The target is a bacterial DUF4265 domain-containing protein.

Target sequence: MSEKLFFELDVEDGYPPVAEESLWVEKLDNSLLRIDNIPFYTKEVSLGDIVSYTIKDGVYYFNSIVKHSDNSTIRVVFLNKTVDIDEIYRSMEKCGCEIEKMSTTFWALSVKTLSDFEKITFKLEELESQLILDFELGKLSFEVEKSLPNT

Starting minibinder sequence: MRVQYAAPGGSIELESEDGSDVYDVVLLKRSSRRLTRDEIEAAVRELAARATGDPDLADAEVRDLVALQGRFEKPYGPTHFFEVHARLVRRR

Backbone model:
């Protein structure tokens, strides 16, 4: 049964554009929740994370991560609409990520493996260098985080 | 009429009916800092003039402006991005 889990956001200068983000979750037998969609704003969780929650006035609020998934989150904003955005979408899907669209130009990506993460970020870096889009990293899996340079 | 133009750090799309002084505008823009409303309006005018080749749009009236903005964290500091919807009205 699908439920919504709410995340309070730290709004500075009008961003994020909302004070809370809700994510779909799957209820687990042990009173825990599994994150079931890709976050656009919160940096606290990624798809598949198992989390605890609190209840305020019948609403579930995020408390803490109990078990980290293997998924990493990336967010993308397009800066150039003259390109074939749909072809870019298909190209990213073929590299092994799941994609959710807030709009035509604002996407959230979920990536399961280090290998796919490296393929996807290589493509994103190329597109960024062409000023077609910008991207940021959300919450990363432990494997991906260990692979990033410390310098 | 429909015109699209892309430049470093942004793009603009304009639509108007033939013979109209009114353009529906969508601008996408990145900046190293948050922009004020006046700066966003100036960017709309400037890119509209470049996109159409019409220098008279550089001082056109901006109406009904809505700017959706965001901030991405990068290794060397934040970047700011804007999706701007507006009407641009050529002055007579």
């Amino acid at each position: 049964m699908s439920e919504k889990l709410f995340f309070e956001l730290d709004v500075e200068d009008g961003y994020p554009p909302v004070a809370e983000e809700s994510l779909w979750v799957e209820k687990l037998d042990n009173s825990l929740l599994r994150i079931d969609n890709i976050p656009f704003y919160t940096k606290e969780v990624s798809l598949g994370d198992i989390v605890s929650y609190t209840i305020k006035d019948g609403v579930y609020y995020f408390n803490s991560i109990v078990k980290h998934s293997d998924n990493s989150t990336i967010r993308v904003v397009f800066l150039n609409k003259t390109v074939d955005i749909d072809e870019i979408y298909r190209s990213m899907e073929k590299c092994g990520c799941e994609i959710e669209k807030m709009s035509t130009t604002f996407w959230a990506l979920s990536v399961k493996t280090l290998s796919d993460f490296e393929k996807i970020t290589f493509k994103l870096e190329e597109l960024e260098s062409q000023l077609i889009l910008d991207f940021e990293l959300g919450k990363l899996s432990f494997e991906v985080e260990k692979s990033l340079p410390n310098t | 009429m429909r015109v699209q133009y892309a430049a470093p750090g942004g793009s603009i799309e304009l639509e108007s009916e033939d013979g109209s002084d009114v353009y529906d505008v969508v601008l996408l823009k990145r900046s190293s800092r948050r922009l004020t409303r006046d700066e966003i309006e100036a960017a709309v005018r400037e890119l509209a003039a470049r996109a159409t080749g019409d220098p008279d749009l550089a001082d056109a009236e901006v109406r009904d402006l809505v700017a959706l903005q965001g901030r991405f964290e990068k290794p060397y500091g934040p970047t700011h991005f804007f999706e701007v919807h507006a009407r641009l009205v050529r002055r007579r």

All structures and outcomes here are computed predictions, and none has been confirmed by experiment.

Does the binder's G10→S variant retain, exceed or fall short of the starting design's predicted binding? It retains it. On the binder's second strand, glycine and serine alike only graze target L79, so the added hydroxyl seems to offer little. The starting design stays.

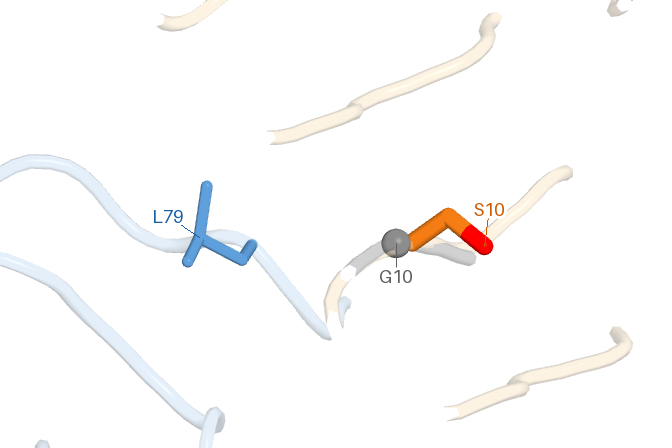
G10→S beside target L79, with the old side chain gray, the new one orange and target residues blue. Throughout, dashed lines are the polar contacts of just the one model drawn; the discussion ignores those that don't recur across predictions.

True or false: with L28→M/F81→V/E83→L, the binder is predicted to bind less well than the starting design? True, far less well, and it has no reliable placement. Originally, L28 rests against target L79 and K81, F81 covers target V77, and E83 hydrogen-bonds to target T105. Valine's smaller surface and leucine's inability to form that bond could both matter.

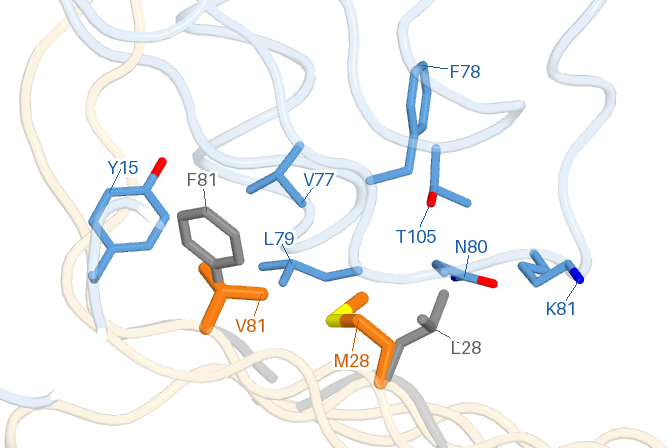
L28→M and F81→V overlaid on the earlier pose, with target Y15, V77, F78, L79, N80, K81 and T105.

How would binding shift if the binder took on D64→E? It would probably not shift. Neither acid makes lasting contact with the target from this loop, and the change is set aside.

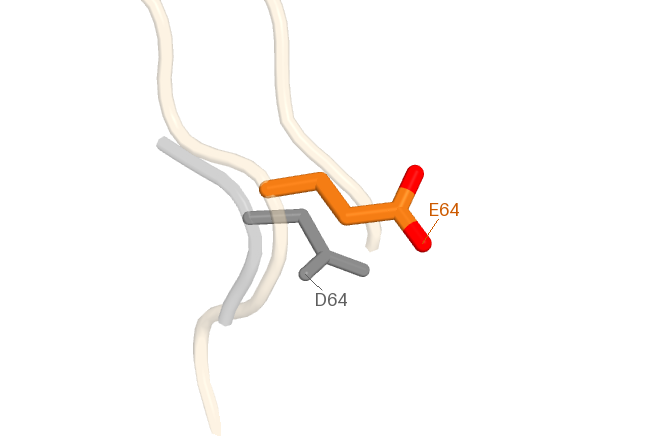
D64→E, with no target residue near enough to show.

Is E83→H positive, negative or null for predicted affinity? Positive. On the sixth strand, glutamate only hydrogen-bonds to target T105. Histidine keeps that bond, adds one to the backbone of target F78, and lies against target V77 and T105. A ring that both packs and hydrogen-bonds seems suited to this partly polar patch. Binder A6 and L28 also gain packing, though S11 loses a hydrogen bond. H83 is carried forward.

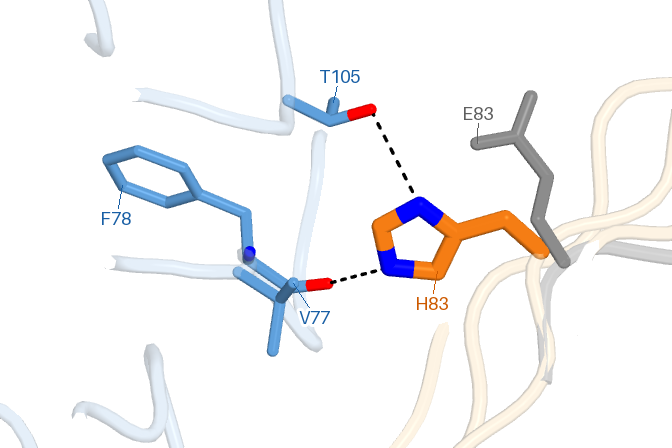
E83→H with target V77, F78 and T105.

Does A6→G/F72→Y retain, exceed or fall short of the modelled binding of the best design so far? It falls far short, with no dependable docking. Binder A6 touches target T82, while F72 nestles among target R75, V76, V77, F106, D134, F135 and E136. Tyrosine's hydroxyl may not fit there, but glycine also removes packing and could loosen the first strand.

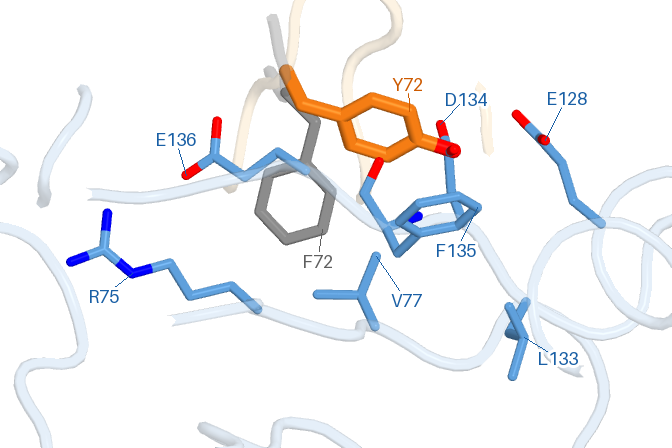
F72→Y overlaid on the earlier pose, with target R75, V77, E128, L133, D134, F135 and E136.

True or false: L28→F/R30→P/K74→G lowers predicted binding? True, sharply, and the complex becomes uncertain. In the best design so far, L28 contacts target F78, L79, K81 and T105, and R30 lies along target L79 and L131. Binder K74 forms salt bridges with target E128 and D134. Glycine erases that charge, proline tends to disrupt strands, and phenylalanine may crowd its neighbors, so the cause could lie with any of them.

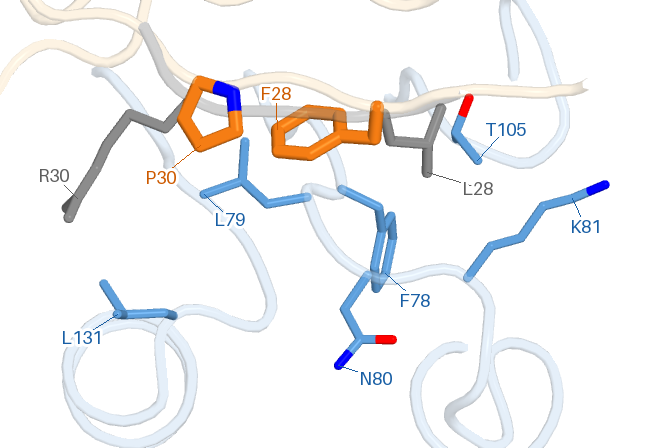
L28→F and R30→P overlaid on the earlier pose, with target F78, L79, N80, K81, T105 and L131.

What would L28→Y/R34→V do to binding? It would likely weaken it greatly. Tyrosine keeps much of leucine's packing but misses target F78. Valine still touches target D13 from its loop but loses arginine's hydrogen bond to that residue's backbone. Binder H83 also loses its bond to target T105, and L68 leaves target Y15. New salt bridges from binder R30 to target E128 and D134 apparently cannot compensate.

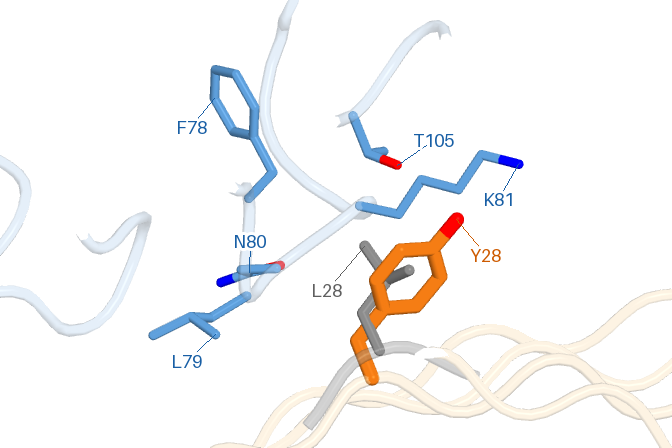
L28→Y with target F78, L79, N80, K81 and T105.

Would you rate Q4→E/T79→S as positive, negative or null for affinity? Positive, most likely. Binder Q4 skims target K81 and T82, and glutamate skims only T82. Serine keeps threonine's hydrogen bond to target D134 but gives up its packing there, while binder L68 and F81 lose contact with target Y15. These contacts do not explain the gain. Both changes join the best design so far.

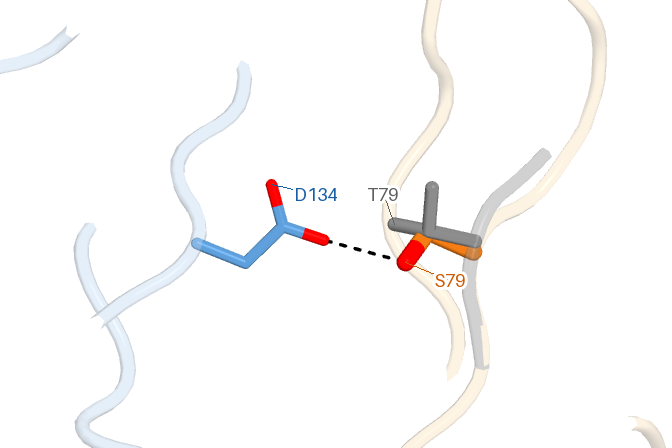
T79→S with target D134.

Is G10→S/K29→R/P75→R expected to match, exceed or fall short of the binding of the best design so far? It exceeds it, and all three changes stay. Position 10 pairs its backbone with target L79 before and after, position 29 still just brushes that residue, and loop position 75 makes no persistent contact. Elsewhere, binder E13 and V26 now pack against target K81, and L68 against target F106. The benefit may be indirect and cannot be assigned to one change, though G10→S alone made little difference earlier.

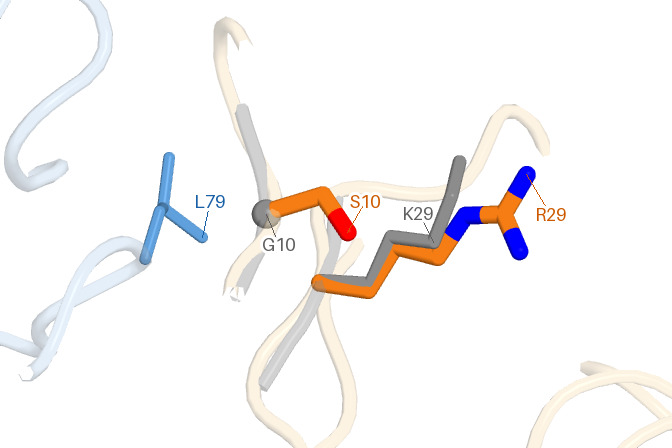
G10→S and K29→R with target L79.

True or false: with L28→K, the binder is expected to bind less well? True, far less well, and no convincing complex emerges. On the third strand, leucine now fits against target F78, L79, N80, K81 and T105. Lysine probably brings an unwelcome charge to a spot that favors nonpolar packing, close to the target's own lysine.

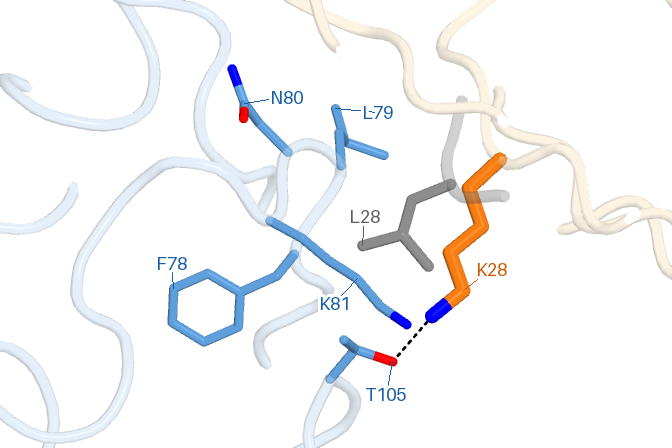
L28→K with target F78, L79, N80, K81 and T105.

How would binding respond to L28→E/R34→H/Q69→R? It would likely drop steeply, as the binder's position becomes unresolved. The changes replace L28 on its patch, R34 against target D13 and G14, and Q69 at the fringe of target G14 and Y15. Together with the lysine result, this suggests that position 28 dislikes either charge, although glutamate is not tested alone.

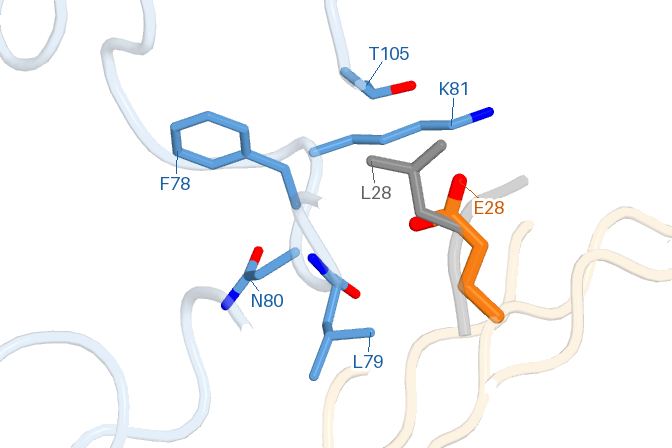
L28→E with target F78, L79, N80, K81 and T105.

Is Q69→R alone positive, negative or null for affinity? Negative, most likely, though less so than the triple change. Both side chains hardly reach target G14 and Y15, but neighboring binder L68 loses its packing against target F106. Arginine may unsettle this stretch of the fifth strand.

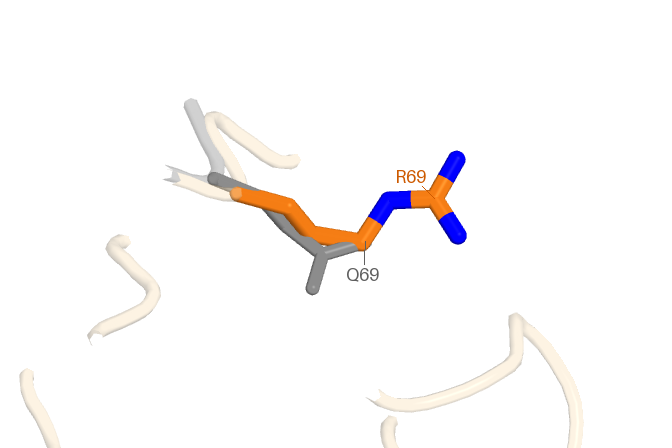
Q69→R, with no target residue within drawing range.

Does S10→N/E13→D/R34→D retain, exceed or fall short of the predicted binding of the best design so far? It falls far short. Position 10 loses its backbone bond to target L79. The shorter acid at binder position 13 keeps the salt bridge to target K81 but not the packing. Aspartate at 34 trades arginine's packing for a negative charge near target D13, which probably repels it. Binder R71 also swaps its salt bridge with target E12 for a bond to the backbone, and L68 leaves target F106.

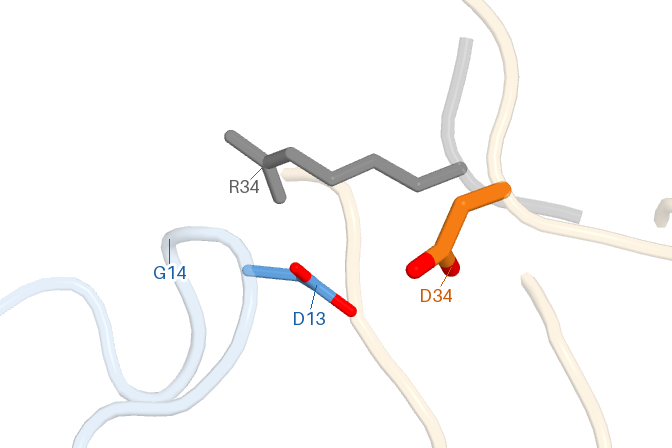
R34→D with target D13 and G14.

True or false: E13→K/L68→V/K74→E reduces modelled binding? True, severely, leaving no trustworthy arrangement. Binder E13 pairs with target K81, and binder K74 with target E128 and D134, so both reversals would set like charges face to face. Valine may also be too short to reach target P17 and F106 as L68 does. Their separate effects are unknown.

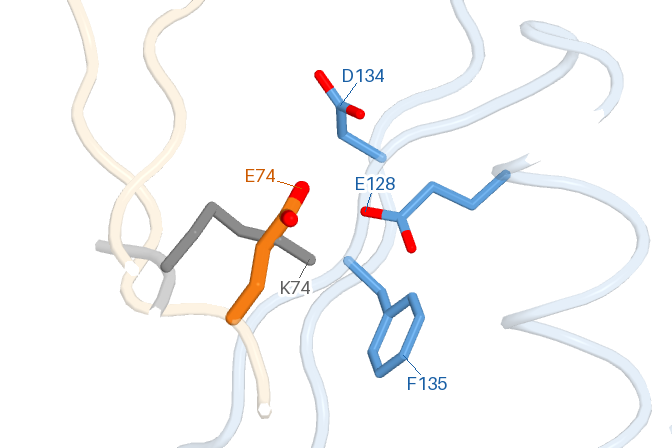
K74→E with target E128, D134 and F135.

How would binding shift with L28→M/R30→Q/Y76→F? It would likely weaken. Methionine keeps leucine's partners, and loop position 76 has no stable contact either way. Glutamine still meets target L79 but loses arginine's reach to target L131. Binder S10 also loses its backbone bond, V26 leaves target K81, and R34 leaves target G14. The interface seems to loosen, with no single change clearly responsible.

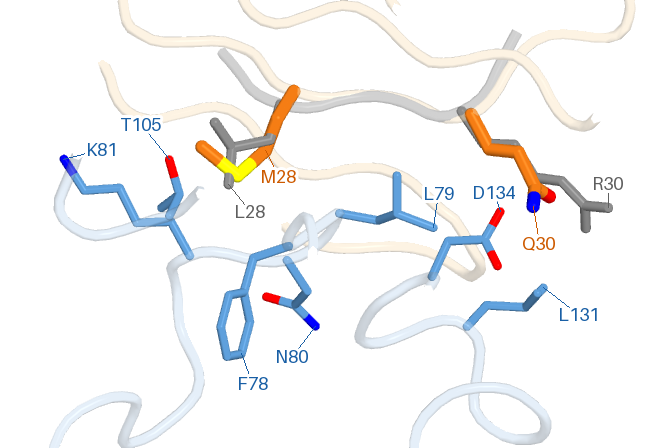
L28→M and R30→Q with target F78, L79, N80, K81, T105, L131 and D134.

Would you rate E73→R as positive, negative or null for affinity? Null, most likely, so E73 stays. The backbone hydrogen bond to target E136 survives, as it needs no particular side chain. Arginine adds packing against target K43 but brings like charges together, and the two effects may cancel.

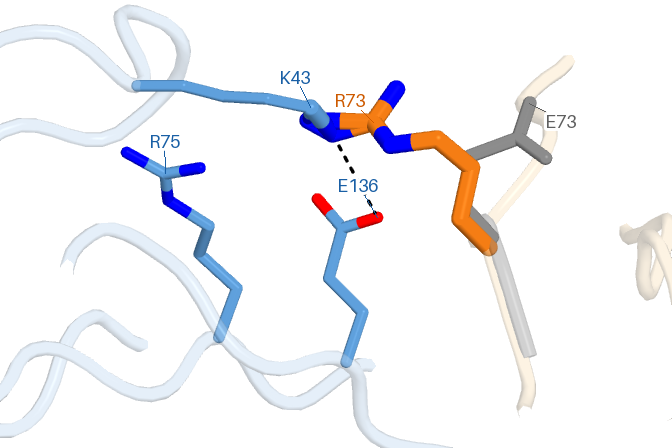
E73→R with target K43, R75 and E136.

The best design overall carries Q4→E/G10→S/K29→R/P75→R/T79→S/E83→H. It is predicted to bind far better than the starting design, with a confidently modelled interface.

Final sequence: MRVEYAAPGSSIELESEDGSDVYDVVLLRRSSRRLTRDEIEAAVRELAARATGDPDLADAEVRDLVALQGRFEKRYGPSHFFHVHARLVRRR

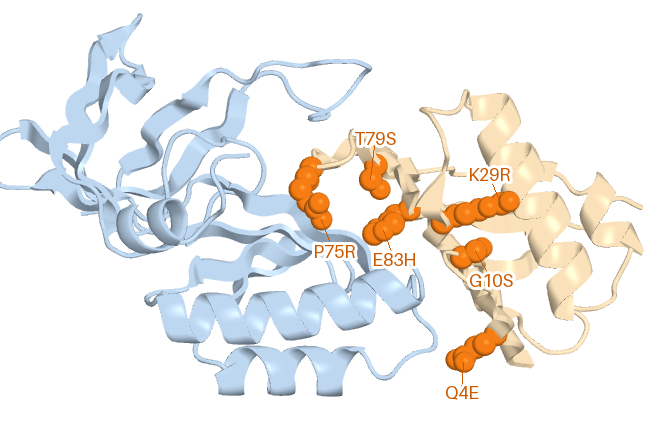
The final complex, with the target pale blue, the binder pale orange and side chains that differ from the start as orange spheres.

The predictions favor a binder whose backbone at positions 9 to 11 pairs with target L131 and L79, with leucine at 28 against the target's F78–K81 stretch. Histidine at 83, both packing and hydrogen-bonding near target V77, F78 and T105, is the only gain traced to a single change. The favored design also keeps nonpolar F72 in its pocket, F81 on target V77 and L68 on target P17 and F106, although these are only altered alongside other positions.

Around that core, the models favor E13 opposite target K81, K74 opposite target E128 and D134, R71 opposite target E12, and a small hydroxyl at binder position 79 for target D134. Long arginines at 30 and 34 reach target L131 and D13, respectively. The predictions disfavor lysine at 28 and arginine at 69 and, less certainly because they come in combinations, acidic or aromatic residues at 28, tyrosine at 72, proline at 30 and charge reversals at 13, 34 or 74.